# Swap by Swap: A Nanobody Against a DSBA Oxidoreductase

The target is a DSBA oxidoreductase from Pseudomonadota.

Target sequence: MKIYYLFDPLCGWCYGASATLQKLNEIYPLTLTPTGLFYQCGRKMDADFARYAWSNDQRIEKLTDQPFSQAYLENVLQGQGEFNSANSLLALTAVQQIAPEKELTVLVALQKARYVDGLDNADLTVVEQVLHKLNLSQSVPLLSEQSTKVALEQRLQFGQQLAKNCGVQGVPQLIVEKDERLHIVPSQLLYGDVQSLDSYLKGL

Starting binder, a nanobody, numbered sequentially along its chain: EVQLVESGGGLVQAGGSLRLFCAASGFISDALPWAWLRQAPGKRREWVALIDQYGDTYYADSVKDRFTISRDNAKNTVSLQMNSLKPEDTAIYFCARVQYLAPILWGQGTQVTVSS

Structures and binding effects alike are computed here, and none has been tested in the laboratory.

## Round 1: Y58W and Y100P

The first round made two swaps: Y to W at position 58, in CDR2, and Y to P at position 100, in CDR3. Y58 lay against the target's Y52 and S55 and hydrogen-bonded to S55. Y100 sat among the target's C11, G12, W13, F38, N56 and D57, with a hydrogen bond to D57 and another from its backbone to Y52.

With Y58W and Y100P, the binder was predicted to hold the target far less firmly, so neither swap was kept. The model gave no trustworthy placement, so new contacts can't be read. Proline has neither the ring nor the hydroxyl of tyrosine, which may be part of the cost.

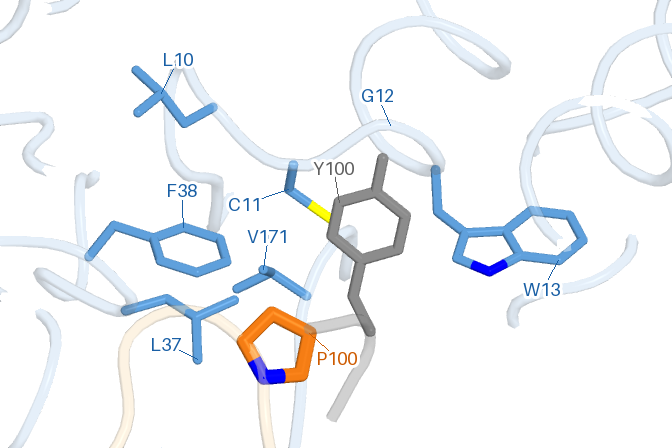
Y100P, laid onto the earlier design's pose, with the old side chain in gray, the new one in orange and the target's residues, including W13, F38 and V171, in blue. Here and below, any dashes link polar atoms that lie close in one sampled model; the text counts only contacts that most of the models share.

## Round 2: Y54M, D56S and Y58W

Three CDR2 swaps came together: Y to M at 54, D to S at 56 and Y to W at 58. In the best design so far, still the starting one, Y54 rested on the target's R59, D56 formed a salt bridge with that same arginine, and Y58 touched Y52 and S55.

Binding to the target was again the question, and the predicted answer was a loss relative to the running best. The swaps were dropped. M54 and S56 made no lasting contact, while W58 lay against D48 and Y52 and hydrogen-bonded to the backbone of D48. Losing the negative charge opposite R59 probably hurt, though the three swaps can't be separated.

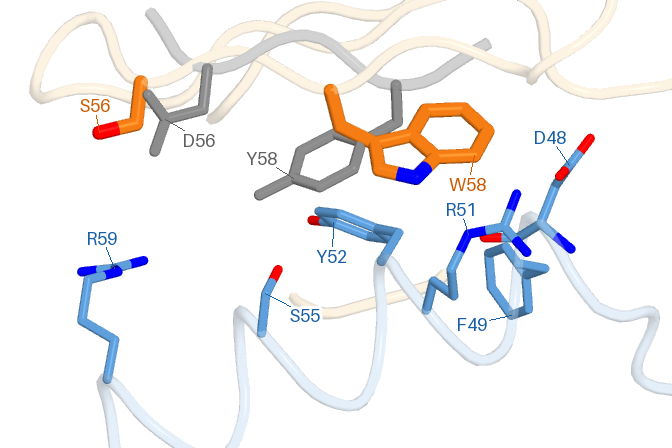
Y58W and D56S near the target's D48, Y52, S55 and R59.

## Round 3: L101Y

This round made one swap, L to Y at position 101 in CDR3. L101 was nestled among the target's F38, F49, Y52, A53 and F83.

The binder bearing L101Y was predicted to engage the target less tightly than the running best did, and L101 stayed. Y101 kept all of those neighbors and added M45, so the contacts don't show an obvious fault. Tyrosine's extra bulk and polar hydroxyl may suit this largely nonpolar spot less well.

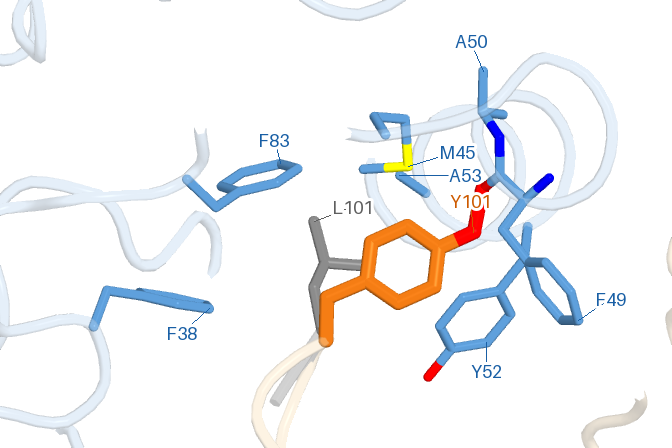
L101Y among the target's F38, M45, F49, Y52, A53 and F83.

## Round 4: P33Q and Y59F

Next came P to Q at position 33, in CDR1, and Y to F at position 59, in CDR2. Both old residues sat at the edge of the contact: P33 grazed the target's Y52, and Y59 grazed D48.

With P33Q and Y59F, the binder was predicted to hold the target far less firmly, and the design was left unchanged. There was no reliable placement to inspect, and the slight contacts of the old residues don't explain so large a loss.

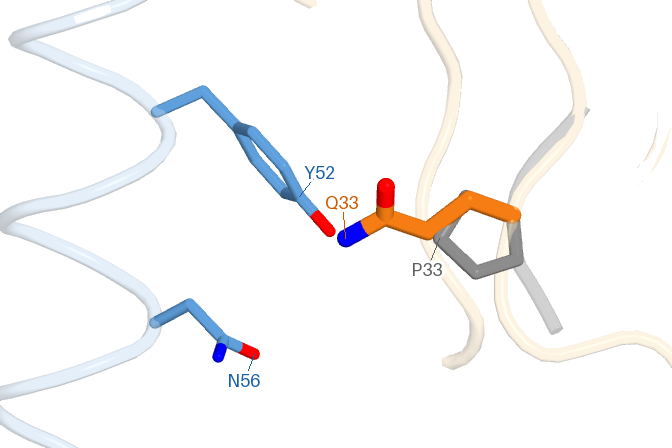
P33Q, laid onto the earlier design's pose, near the target's Y52 and N56.

## Round 5: P33V, L50Y and Q99I

Three swaps were made: P to V at 33, L to Y at 50 in CDR2, and Q to I at 99 in CDR3. P33 grazed the target's Y52, and L50 rested on it. Q99 touched L37 and G170, and its side chain hydrogen-bonded to the backbone of V171.

For this variant, predicted binding came out as a loss relative to the running best, so all three were set aside. V33 and Y50 met Y52 much as before. I99 touched Q169 and G170 but lost the hydrogen bond, which an isoleucine side chain can't make. That is a likely contributor, but not an isolated one.

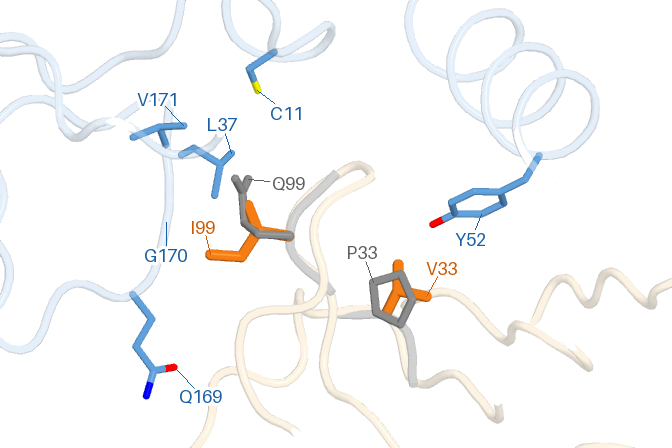
Q99I and P33V near the target's L37, Y52, Q169, G170 and V171.

## Round 6: A31D, Q99H and L101Y

This round combined A to D at position 31 in CDR1, Q to H at 99 and L to Y at 101. A31 had no steady contact. Q99 and L101 held the places already described, by the target's V171 backbone and in the pocket around F49 and F83.

The binder bearing A31D, Q99H and L101Y was predicted to engage the target about as tightly as the running best did. With no gain, the swaps weren't carried forward. H99 kept every contact of Q99, including the hydrogen bond to V171's backbone. Y101 now hydrogen-bonded to the target's N56 and D57, and through its backbone to A53. Those new bonds may have offset the cost seen with L101Y alone.

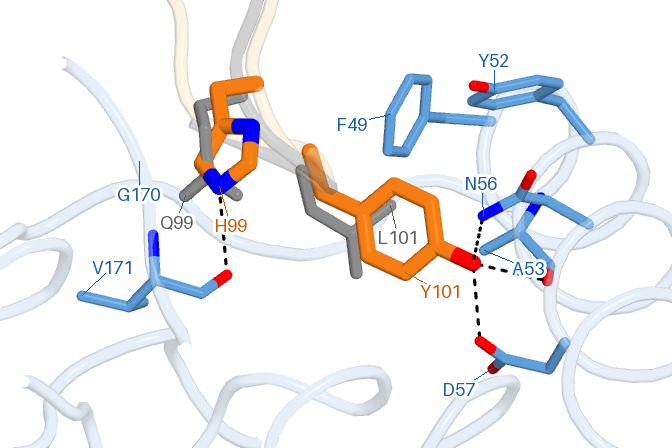
L101Y and Q99H near the target's F49, A53, N56, D57, G170 and V171.

## Round 7: Y58M

Here a single swap replaced Y with M at position 58, where the tyrosine lay against the target's Y52 and S55 and hydrogen-bonded to S55.

With Y58M, the binder was predicted to hold the target less firmly, and Y58 was retained. M58 still touched Y52 but lost S55 altogether. Methionine is flexible and has no aromatic ring, so it probably makes a poorer partner for Y52.

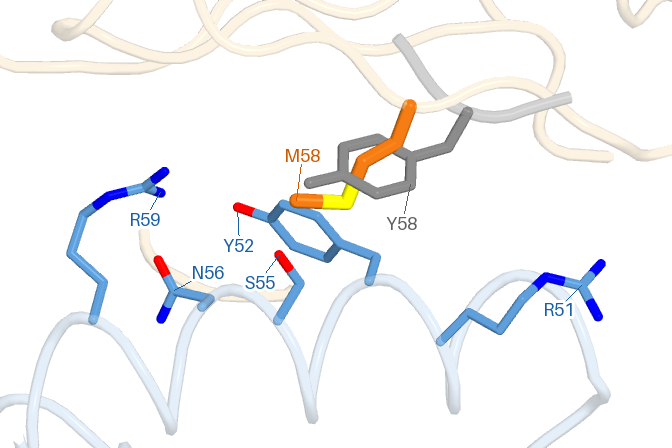
Y58M near the target's R51, Y52, S55 and R59.

## Round 8: P33Y and Y59R

Positions 33 and 59 changed together again, this time P to Y and Y to R. The old residues made only slight contact with the target's Y52 and D48.

Predicted binding for the P33Y and Y59R variant was a large loss relative to the running best, and both swaps were discarded. Again the model offered no dependable placement, and the earlier contacts don't explain the result.

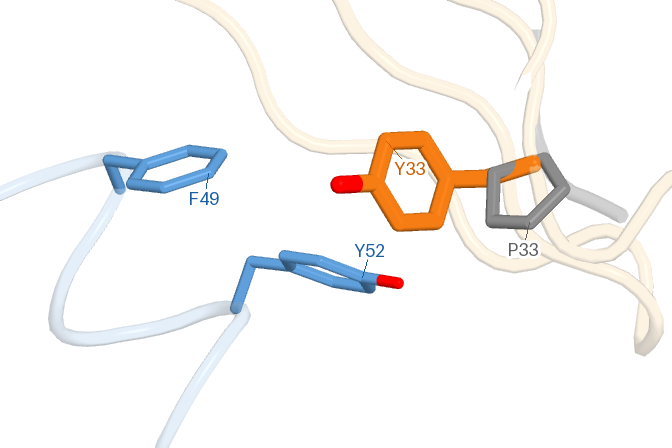
P33Y, laid onto the earlier design's pose, near the target's F49 and Y52.

## Round 9: D52I, Y54A and D56F

Three CDR2 swaps followed: D to I at 52, Y to A at 54 and D to F at 56. All three old residues met the target's R59, the two aspartates through salt bridges and Y54 by resting against it.

The binder bearing these swaps was predicted to engage the target far less tightly than the running best did, so none was adopted. No placement could be trusted. Removing both negative charges facing R59 at once is a plausible cause.

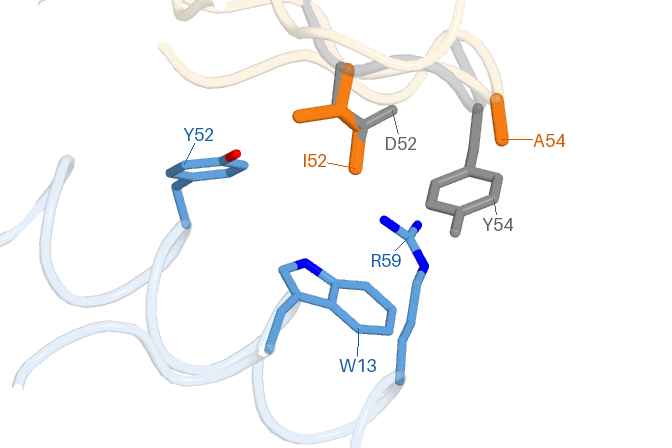
D52I and Y54A, laid onto the earlier design's pose, near the target's W13, Y52 and R59.

## Round 10: A102H

At position 102 in CDR3, A became H. The small A102 sat against the target's L37 and F38.

With A102H, the binder was predicted to hold the target less firmly, and A102 was kept. H102 touched the same two residues, while the binder's D61 lost its backbone hydrogen bond to the target's D48. A larger, polar ring may fit poorly against nonpolar L37 and F38.

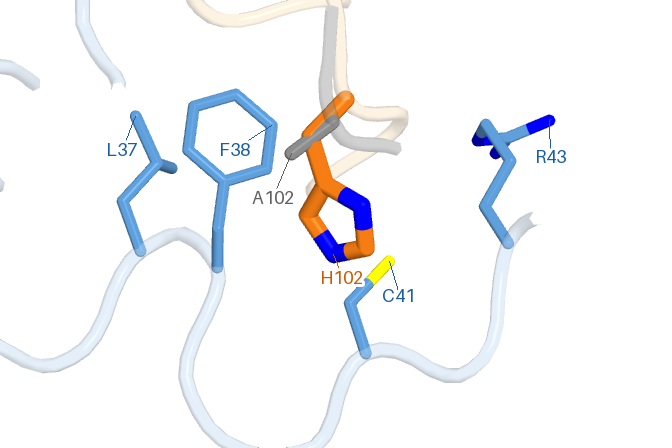
A102H near the target's L37, F38, C41 and R43.

## Round 11: Y58F

This swap, Y to F at position 58, removed only a hydroxyl, the group behind the hydrogen bond to the target's S55.

Predicted binding for the Y58F variant was at rough parity with the running best, so the tyrosine stayed. F58 still lay against Y52 and S55 and also reached R51. The aromatic ring probably matters more here than the bond to S55.

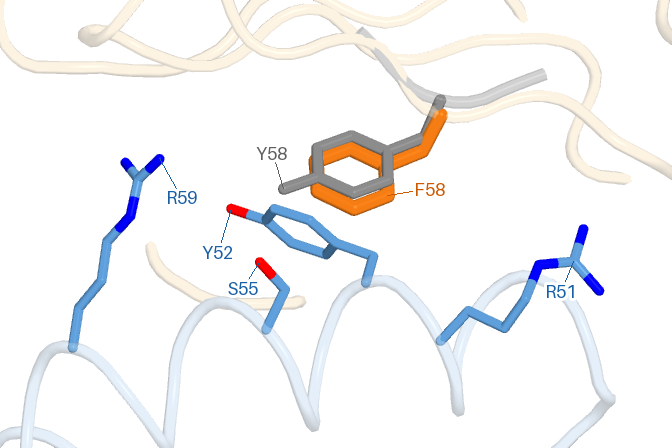
Y58F near the target's R51, Y52, S55 and R59.

## Round 12: Y58F and L101Y

Two swaps already tried singly were now paired: Y to F at 58, beside the target's Y52 and S55, and L to Y at 101, in the pocket around F38 and F83.

The binder bearing Y58F and L101Y was predicted to engage the target less tightly than the running best did, and the pair was rejected. F58 kept its neighbors, while Y101 lost F49. Since Y58F alone made little difference, the bulkier, polar Y101 is the likelier source of the loss.

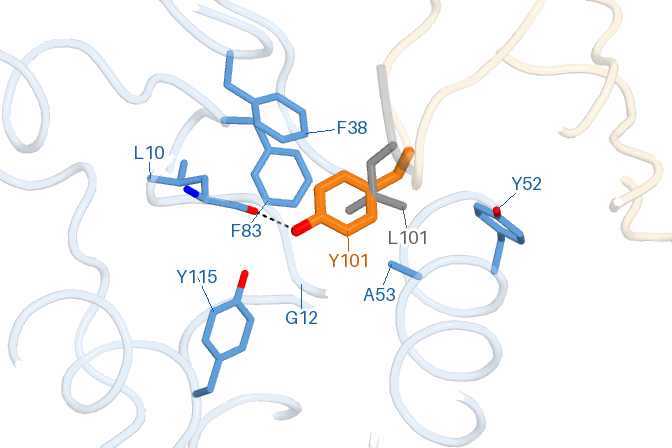
L101Y near the target's F38, Y52, A53, F83 and Y115.

## Round 13: D52N

A single CDR2 swap turned D into N at position 52, removing the charge that formed a salt bridge with the target's R59.

With D52N, the binder was predicted to hold the target more firmly, and N52 was carried forward. The binder settled in a shifted pose. N52 only skimmed the target's Y52, and D56 lost its own salt bridge with R59. Elsewhere, L50 reached F49, Y58 reached D48, and T57 gained a backbone hydrogen bond to R51. With contacts both lost and gained, the list doesn't clearly explain the gain.

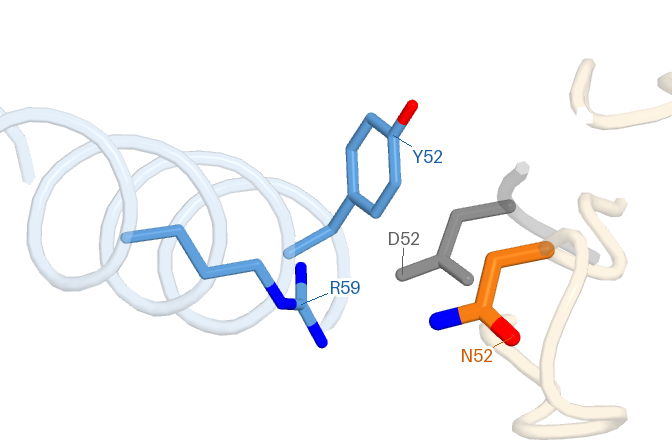
D52N near the target's Y52 and R59.

## Round 14: I28T, L50A and Q99N

On the N52 design, three swaps were made: I to T at 28 in CDR1, L to A at 50 and Q to N at 99. I28 had no steady contact, L50 touched the target's F49 and Y52, and Q99, since the shift, had only brushed G170.

Predicted binding for this variant was a gain over the running best, and all three swaps were kept. The pose shifted again. T28 hydrogen-bonded to Q169, A50 kept Y52 but not F49, and N99 touched L37 and G170 and hydrogen-bonded to V171's backbone. D56 also regained its salt bridge with R59. The added polar contacts may account for the gain, but no single swap can claim it.

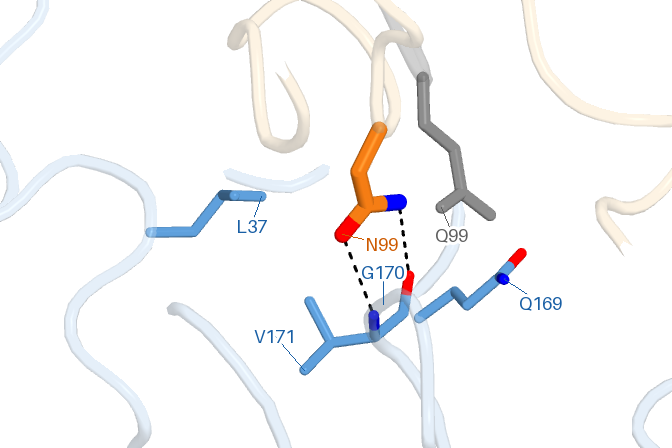
Q99N near the target's L37, Q169, G170 and V171.

## Round 15: Y54Q and D56L

In CDR2, Y became Q at position 54 and D became L at 56. Y54 rested on the target's R59, while D56 formed a salt bridge with it and touched Y52 and S55.

The binder bearing Y54Q and D56L was predicted to engage the target less tightly than the running best did, and both swaps were dropped. Q54 stayed on R59 and hydrogen-bonded to it, and L56 still touched Y52 and S55. Leucine has no charge to offer R59, which probably outweighed what Q54 added.

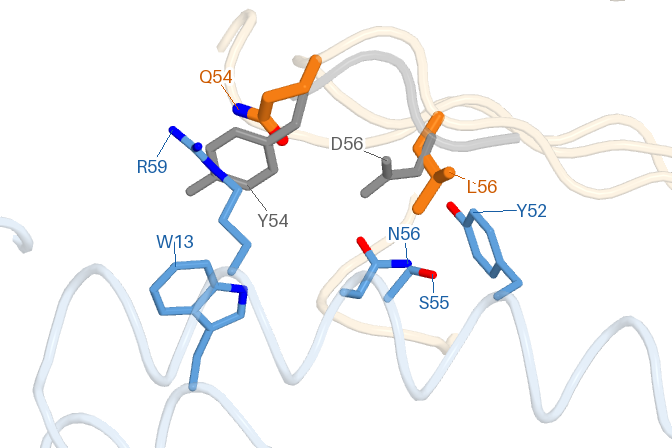
D56L and Y54Q near the target's Y52, S55, N56 and R59.

## Round 16: D30N and P33G

Two CDR1 swaps came next: D to N at position 30, which had no steady contact, and P to G at 33, which grazed the target's Y52.

With D30N and P33G, the binder was predicted to hold the target more firmly, and both were carried forward. Neither new residue made a steady contact. The one addition was a hydrogen bond from N52's backbone to the target's Y52, which is too little to explain the gain with confidence.

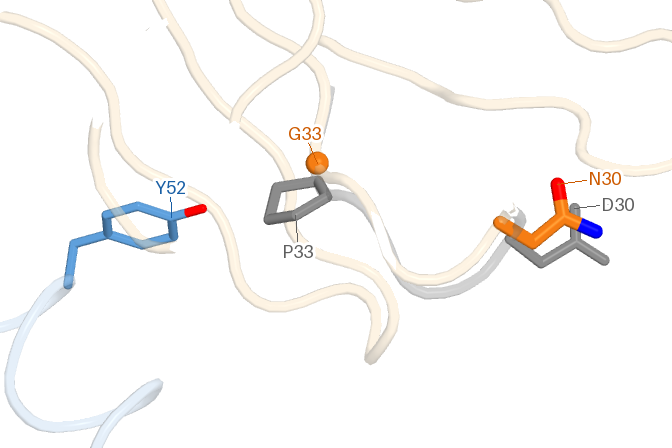
P33G and D30N near the target's Y52.

## Round 17: Y54W and Y58H

The last round swapped Y to W at 54 and Y to H at 58. Y54 rested on the target's R59. Y58, in its shifted position, lay against D48, F49 and Y52 and hydrogen-bonded to R43.

Predicted binding for the Y54W and Y58H variant was a large loss relative to the running best, so both were refused. W54 reached W13, R59 and L63, and H58 kept its neighbors but lost the bond to R43. That lost bond may have contributed, though it hardly seems enough alone.

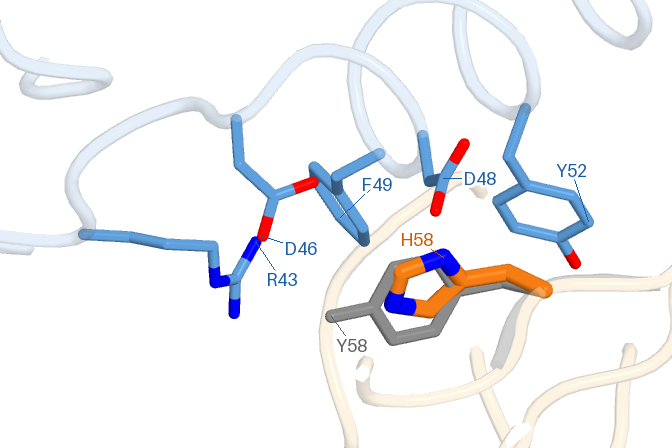
Y58H near the target's R43, D46, D48, F49 and Y52.

## The best design overall

The best design is the one from Round 16, carrying I28T, D30N, P33G, L50A, D52N and Q99N. It is predicted to bind far better than the starting nanobody.

Final binder sequence: EVQLVESGGGLVQAGGSLRLFCAASGFTSNALGWAWLRQAPGKRREWVAAINQYGDTYYADSVKDRFTISRDNAKNTVSLQMNSLKPEDTAIYFCARVNYLAPILWGQGTQVTVSS

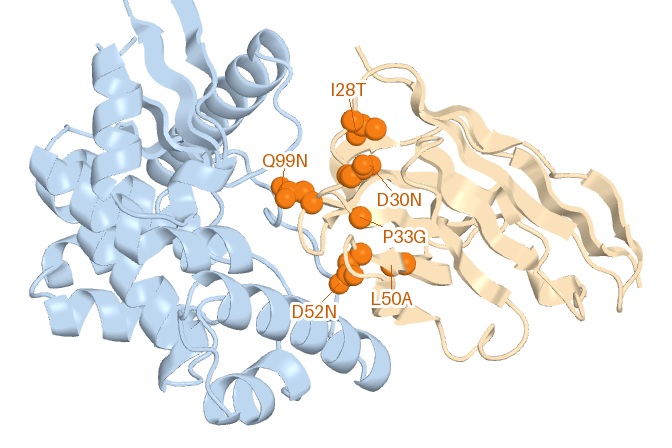
The whole final complex, with the target in pale blue, the binder in pale orange and the side chains that differ from the start as orange spheres.

## What this target wants from a binder

The predictions favor a CDR3 that fills a largely nonpolar groove. Leucine at 101 suits the pocket formed by the target's F38, F49, Y52, A53 and F83; tyrosine there lost ground alone and at best broke even in company. Position 102 favors small alanine over histidine, against L37 and F38. Y100 has many contacts and a hydrogen bond to D57, and its only replacement, proline, came in a failing pair. Position 99 favors a side chain that can hydrogen-bond to V171's backbone: asparagine, glutamine and histidine all managed it, while isoleucine did not.

In CDR2, the target's R59 calls for a negative charge at position 56. Every replacement there lost, though always alongside other swaps. One acid seems to be enough, since asparagine at 52 was a gain by itself. Tyrosine at 54 also looks worth keeping, with the same caveat about paired swaps. Position 58 favors tyrosine or phenylalanine against Y52; methionine was worse alone, and tryptophan and histidine appeared only in losing combinations.

Some positions matter without showing why. Changing Y59 coincided with two large losses, both shared with swaps at 33, so it is safer left alone. Glycine at 33 came with a gain, as did threonine at 28, alanine at 50 and asparagine at 30, but none was tested alone. What to avoid is clearer: bulk at 102, a nonpolar side chain at 99, and the loss of the acid facing R59.